The surface this nanobody covers is mostly loops, with a few stretches of helix, and mixes aromatic and aliphatic side chains with polar ones. It belongs to a DUF4240 domain-containing protein from Pseudomonadota.

Target sequence: MKENEFWGIIDRSNDQDDFEKEILEYLCTLSTNSIIQFQNEFLSVMSCAHQFRLLEANFIISSYVSDDVFYSFRAWLISKGSEKYSKALEDPETIAEWLKTDEVENIYYSKISQLAETAFLANGENADNFFESIIYPEDPRMVIKWPESKEEFRRKYPKLVSKYWNQKLINELH

Starting nanobody: QVQLQESGGGLVQAGGSLRLSCAASGNTFSVDPMGWYRQAPGKEREFVAAIQFFGDTKYADSVKGRFTISRDNAKNTVYLQMNSLKPEDTAVYYCASIRLGYWGQGTQVTVSS

Here is the predicted structure of the unmutated complex.
Amino acid sequence: MKENEFWGIIDRSNDQDDFEKEILEYLCTLSTNSIIQFQNEFLSVMSCAHQFRLLEANFIISSYVSDDVFYSFRAWLISKGSEKYSKALEDPETIAEWLKTDEVENIYYSKISQLAETAFLANGENADNFFESIIYPEDPRMVIKWPESKEEFRRKYPKLVSKYWNQKLINELH
Amino acid sequence: QVQLQESGGGLVQAGGSLRLSCAASGNTFSVDPMGWYRQAPGKEREFVAAIQFFGDTKYADSVKGRFTISRDNAKNTVYLQMNSLKPEDTAVYYCASIRLGYWGQGTQVTVSS
């Protein structure tokens, strides 16, 4: 499966509340080999988004990051379609143009990274065959040099900081 | 998965000092606010100090002026400098990643009179 075919699948359902269900239903109609190729392309696109500028954007939007948080953020960004994904890679400030503040929590509910495995197993295959067939790309090395203040973040990402910045100290764990 | 490891606890006489450390591993780019909490025998866990990634701090009233929280972001390490220690400071001290919700194992601090 080529990248344009991958995006063709993502983009056909991108504007609906249940678009992940529609993608899953479509993947269930594919051969097990095509499902594997979809996952390989998803991981390739994930690796391309492994960039410090997107990690900085994730921090501003969500107030916290970890390896797992950043993985979920990038997966969610892919789920928003090729245009939004491509623009965000060029300039993370473009995320502020369409992401509503009351939708920020929805980032971490996306199942997009799990849909291919779900479809593969629904075809009567076992999980070992799925994972043995997946090609895991090496993530690009990031130079991690965090801005040292809100003002440095604001100068670099004025739209994101204006819209999402919420770094209050809390003394209670949840 | 973030892992937190406290160190620097021990036995000290009243009026003495200790420096606690908390090293984070398993996530090299965490910018989470970090905190110290303590639990004395028979008491509920209580807040001691917190530090934002950018250095803003918050202290419990009982430790203000005696304890100093700091962080070295390059090392993913948080410190608690404890001065003018009192027997009431005797507790297990826990490091925490506040927004992510991870806890360390705890380190014992005992202040003898």

Residues are numbered sequentially along each chain, not by an antibody scheme. Every structure here, and every verdict on binding, is computed rather than measured. Each design makes one or two swaps in the template, the best nanobody so far.

Q: Ile51 in the binder's CDR2 grazes target Leu169, while Ser97 in CDR3 has no consistent contact. What do I51T and S97I do together?

A: They are predicted to diminish binding, so the starting nanobody remains the template. No reliable bound structure emerges, and the sparse original contacts don't explain the loss.

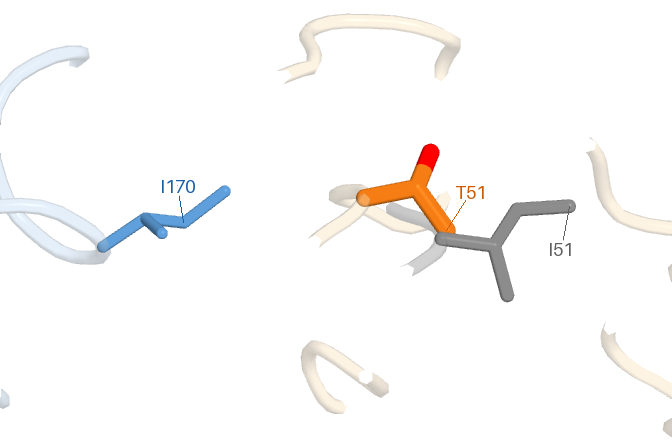
I51T near target Ile170, with the old side chain gray, the new one orange and the target blue. Throughout, dashed lines are the polar contacts of just the one model drawn; the text follows the consensus of the predictions, so the two can differ.

Q: What about Q52W with I98E? CDR2's Gln52 hydrogen-bonds to the target's Gln167 backbone and rests against Leu169, and CDR3's Ile98 meets target Leu173.

A: Predicted binding diminishes, and the pair is dropped. The binder cannot be placed with confidence. Tryptophan may crowd the target loop, or glutamate's charge may sit poorly beside leucine.

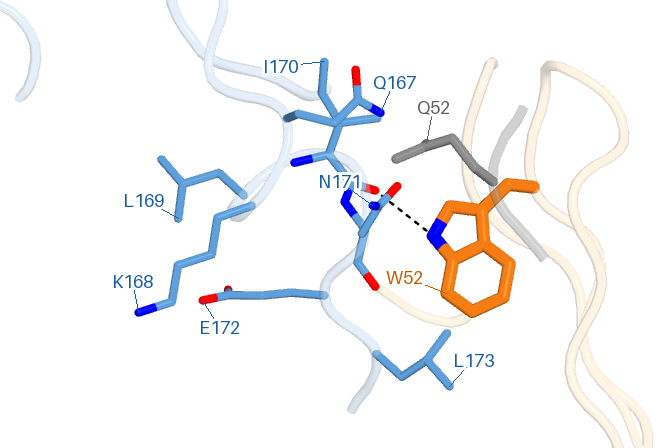
Q52W beside the target loop from Gln167 to Leu173.

Q: CDR1's Phe29 nestles among target Leu55, Val65, Ser66, Asp67, Phe70, Met142 and Ile144. What happens when F29Y adds a hydroxyl?

A: The swap is predicted to boost binding and enters the template. Tyrosine keeps most of those neighbors, and binder Val31 gains a backbone-to-backbone hydrogen bond with target Val65. The benefit may come from how the loop settles more than from the hydroxyl itself.

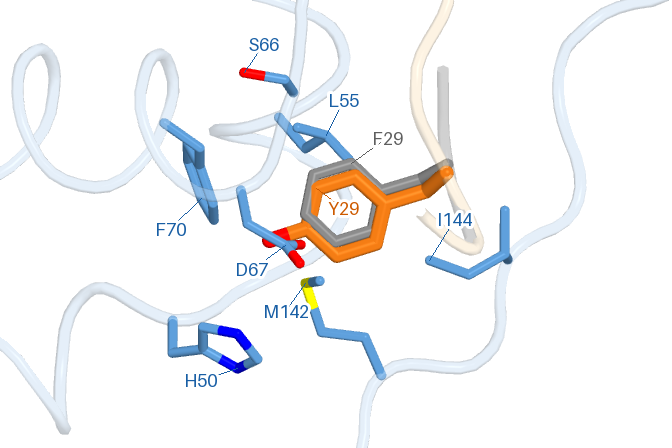
F29Y among target residues including His50, Leu55, Asp67 and Met142.

Q: Binder Tyr29 now lies in that largely hydrophobic pocket, and Ile51 has no stable target contact. How do Y29N and I51W fare?

A: Modelled binding diminishes sharply, and neither is kept. There is no dependable structure to inspect. Losing the ring plausibly empties the pocket, though the bulky tryptophan could also be responsible.

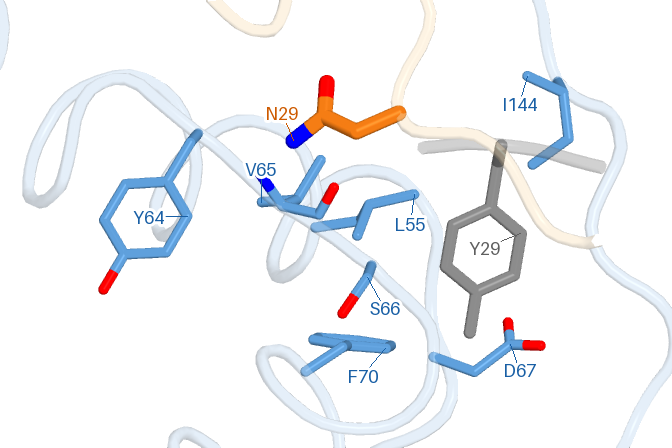
Y29N laid onto the template's pose, with target Leu55, Asp67, Phe70 and Ile144.

Q: Ser30 in CDR1 sits against target Ser66. What comes of enlarging it with S30Y?

A: A predicted boost in binding makes this the new template. Tyr30 only brushes target Val65, but its neighbors gain hydrogen bonds: binder Asn27 and Thr28 with target Asp67, and binder Tyr29 with target His50, while leaving Ser66. The effect is probably indirect, through the positioning of CDR1.

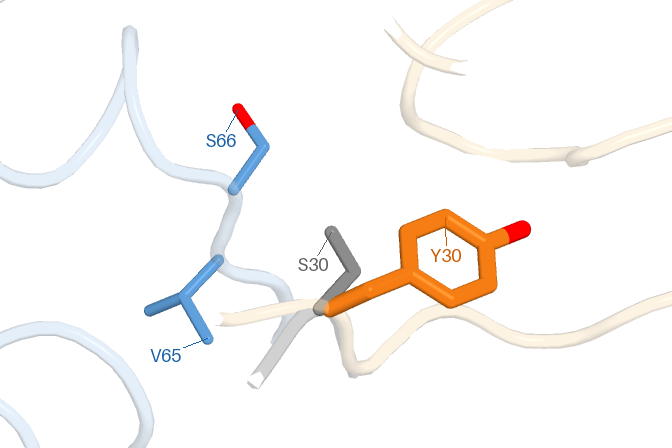
S30Y next to target Val65 and Ser66.

Q: CDR2's Lys58 just reaches target Leu169 and Asn171. Does K58N change anything?

A: Predicted binding is about the same, so the template stands. The shorter, neutral side chain hydrogen-bonds to target Asn171, perhaps merely replacing a bond to water.

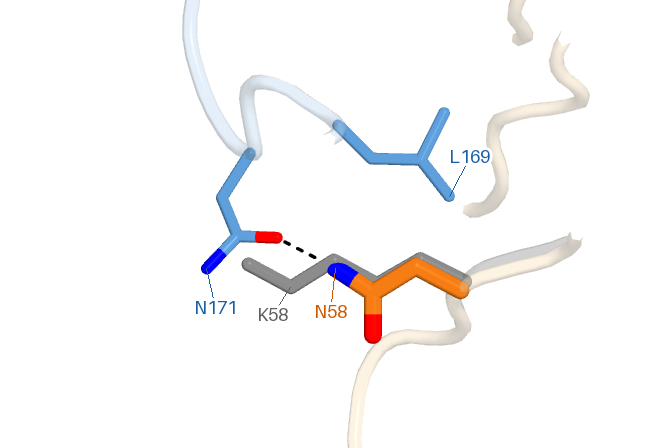
K58N with target Leu169 and Asn171.

Q: Asp32 in CDR1 skims target Tyr64, and Leu100 in CDR3 leans on target Tyr64 and Ser66. What if D32E and L100M lengthen both?

A: This design is predicted to diminish binding greatly and is set aside. Yet Glu32 presses against target Tyr64, and Met100 adds target Val69 to its neighbors. These extra contacts don't explain the result.

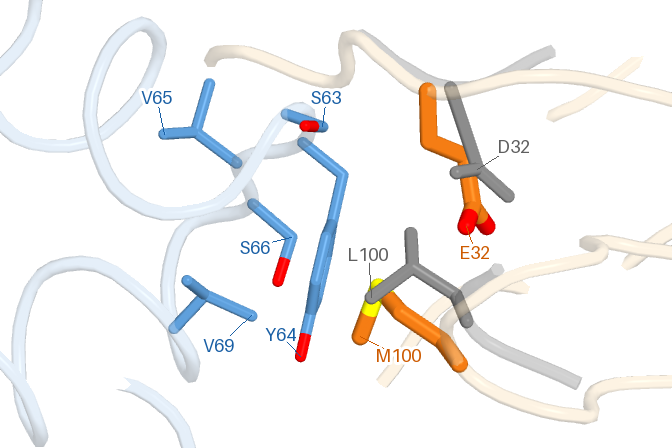
L100M and D32E around target Ser63 to Ser66 and Val69.

Q: And D32T alone, replacing the same aspartate at the edge of target Tyr64?

A: Computed binding diminishes, so Asp32 stays. Threonine touches Tyr64 just as lightly, but the CDR1 hydrogen bonds that arrived with S30Y vanish, despite some new packing elsewhere. Aspartate may help hold the loop in shape.

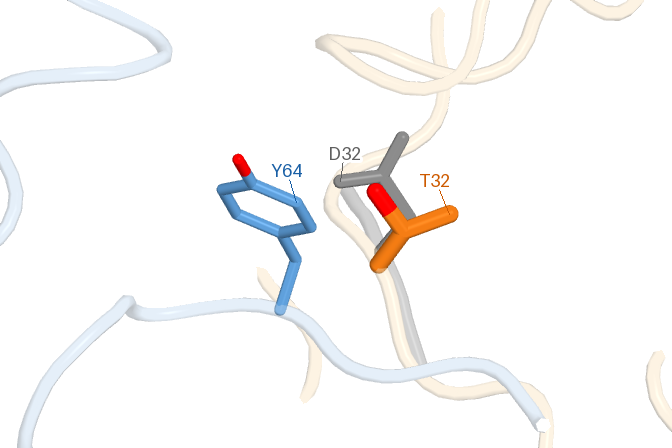
D32T beside target Tyr64.

Q: CDR2's Phe54 is surrounded by target Phe59, Glu148, Ser149, Phe153 and Trp165. How does F54S play out?

A: It is predicted to diminish binding steeply, and the template keeps Phe54. No convincing bound arrangement is found. A small polar serine presumably cannot replace a ring buried among the target's aromatic residues.

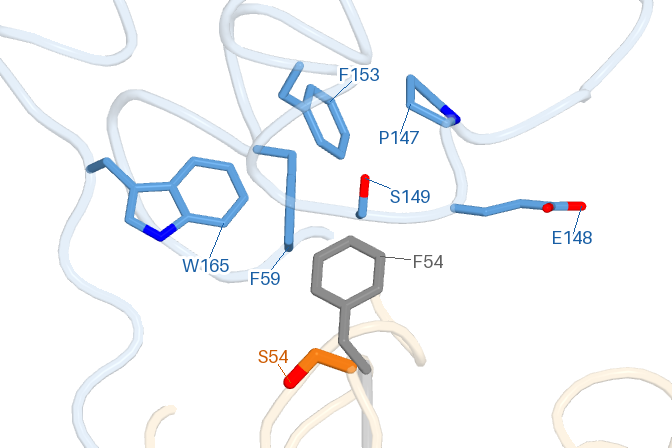
F54S laid onto the template's pose, with target Phe59, Phe153 and Trp165.

Q: Binder Val31 contacts target Phe59, Val65 and Trp146, with its backbone bonded to Val65, while Ile51 grazes target Leu169. What follows from V31F plus I51R?

A: Predicted binding is greatly diminished, and both are discarded. The binder's placement is uncertain. Phenylalanine may be too large here, or arginine may disturb CDR2.

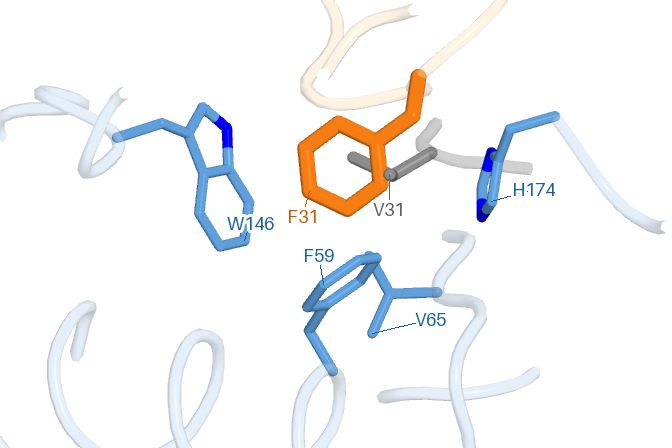
V31F with target Phe59, Val65, Trp146 and His174.

Q: CDR1's Asn27 touches target Asp67 and hydrogen-bonds to its backbone, and CDR2's Thr57 brushes target Leu169. Where do N27Q and T57Y lead?

A: Together they are predicted to boost binding, and both join the template. Gln27 bonds to the backbones of target Asp67 and Asp68, binder Gln1 and Thr28 add bonds to that stretch, and Tyr57 still only brushes Leu169. Glutamine's longer reach is a plausible explanation, though neither swap is tested alone.

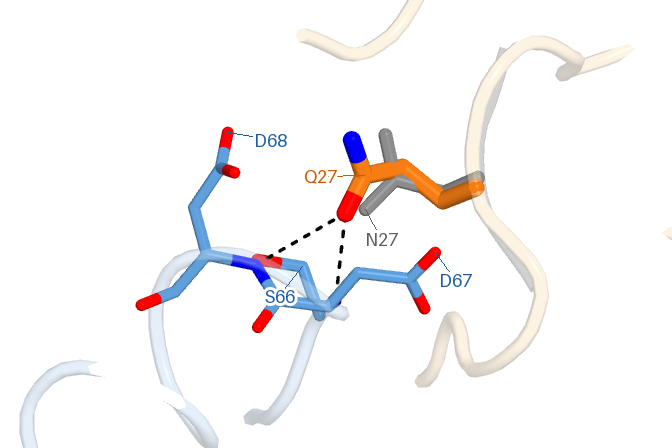
N27Q alongside target Ser66, Asp67 and Asp68.

Q: What if V31G removes the binder side chain lying against target Phe59, Val65 and Trp146?

A: Modelled binding holds roughly steady, and the template retains valine. Glycine loses the packing, and binder Gln1 and Gln27 lose bonds to target Asp68, but the backbone bond to Val65 survives. This suggests the backbone matters more than the side chain at position 31.

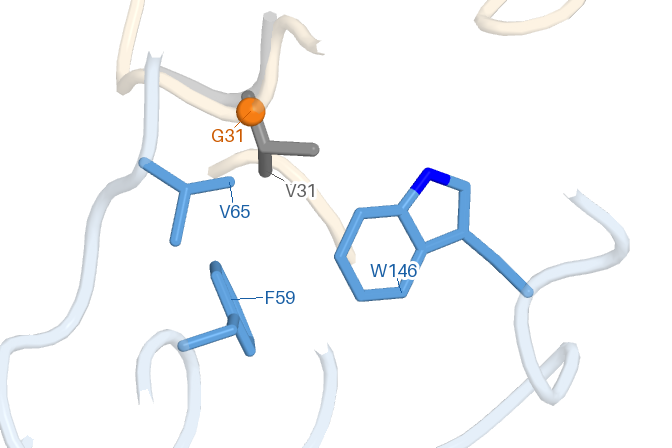
V31G facing target Phe59, Val65 and Trp146.

Q: In this template, binder Gln52 bonds to the target's Gln167 backbone and touches Leu169, while binder Lys58 bonds to target Asn171. What do Q52G and K58E bring?

A: The pair is predicted to boost binding and is carried forward. Gly52 scarcely reaches Leu169, but binder Pro33 now meets it. Binder Glu58 and Phe47 settle against target Ile170, while binder Tyr37 loses a bond to Asn171. Glycine may make room for the target loop, although the charge reversal could also contribute.

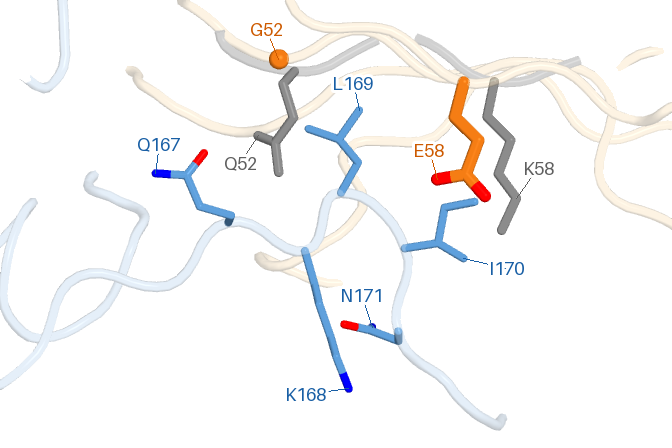
Q52G and K58E along target Gln167 to Asn171.

Q: Binder Tyr29 contacts target Leu55, Ser66, Asp67, Phe70, Met142 and Ile144, and its backbone bonds to Asp67. What does reverting it with Y29F do?

A: Binding is predicted to stay much the same, so Tyr29 remains. Phenylalanine preserves all those interactions, suggesting that the ring and backbone do the work in this setting.

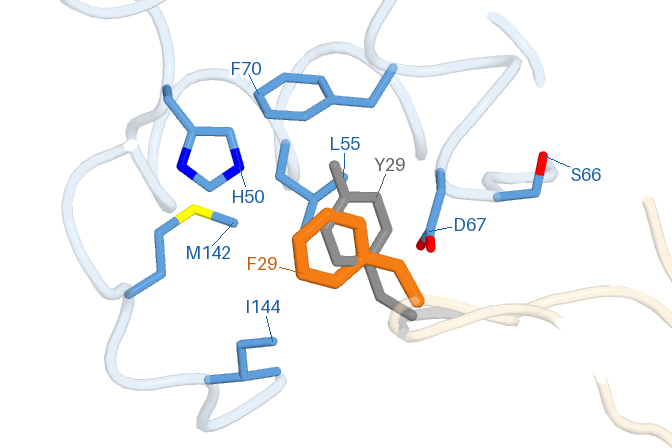
Y29F among target residues including His50, Leu55, Phe70 and Met142.

Q: CDR1's Pro33 rests on target Leu169. How does P33E, trading a rigid ring for a flexible acid, turn out?

A: It is predicted to boost binding and becomes part of the template. Glu33 keeps Leu169, reaches target Ile170 and hydrogen-bonds to its backbone. Binder Tyr37 regains its bond to target Asn171, while binder Phe47 and Glu58 leave Ile170 and binder Arg99 loses a bond to target Ser63. The carboxylate likely helps secure the target loop by accepting a bond from a backbone NH.

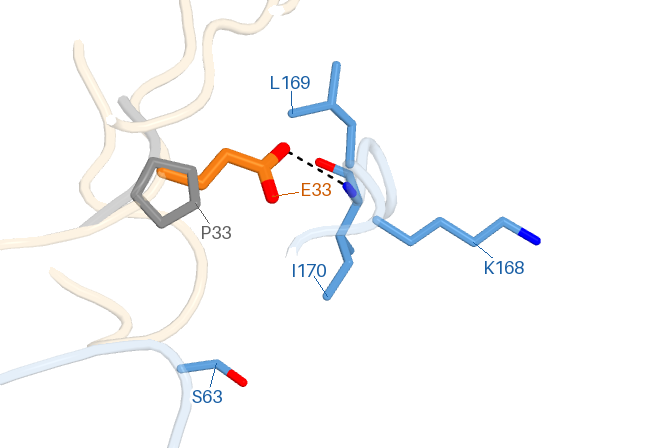
P33E with target Ser63, Lys168, Leu169 and Ile170.

That design is the best overall. It carries N27Q, F29Y, S30Y, P33E, Q52G, T57Y and K58E, and is predicted to bind far better than the starting nanobody.

Final sequence: QVQLQESGGGLVQAGGSLRLSCAASGQTYYVDEMGWYRQAPGKEREFVAAIGFFGDYEYADSVKGRFTISRDNAKNTVYLQMNSLKPEDTAVYYCASIRLGYWGQGTQVTVSS

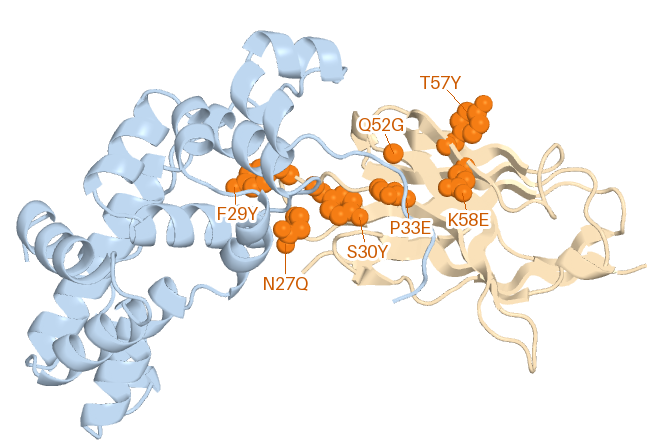
The final complex, with the target pale blue, the binder pale orange and side chains that differ from the start as orange spheres.

So what does this target want? The predictions favor two aromatic anchors on the binder: phenylalanine or tyrosine at 29, against target Leu55, Phe70 and Met142, and phenylalanine at 54, against target Phe59, Phe153 and Trp165. They also favor hydrogen bonds to the target's backbone, from Gln27 to Asp67 and Asp68, from the main chain at 31 to Val65, and from Glu33 to Ile170. Tyr30 and Asp32 appear to support CDR1, glycine at 52 does well when paired with glutamate at 58, and CDR3's Arg99 and Leu100 cover target Tyr64.

The predictions disfavor serine at binder position 54 and threonine at 32. With less certainty, because these swaps come in pairs, they also argue against a small polar residue at 29, large rings at 31 or 52, an acid at 98, lengthening both 32 and 100, and replacing Ile51.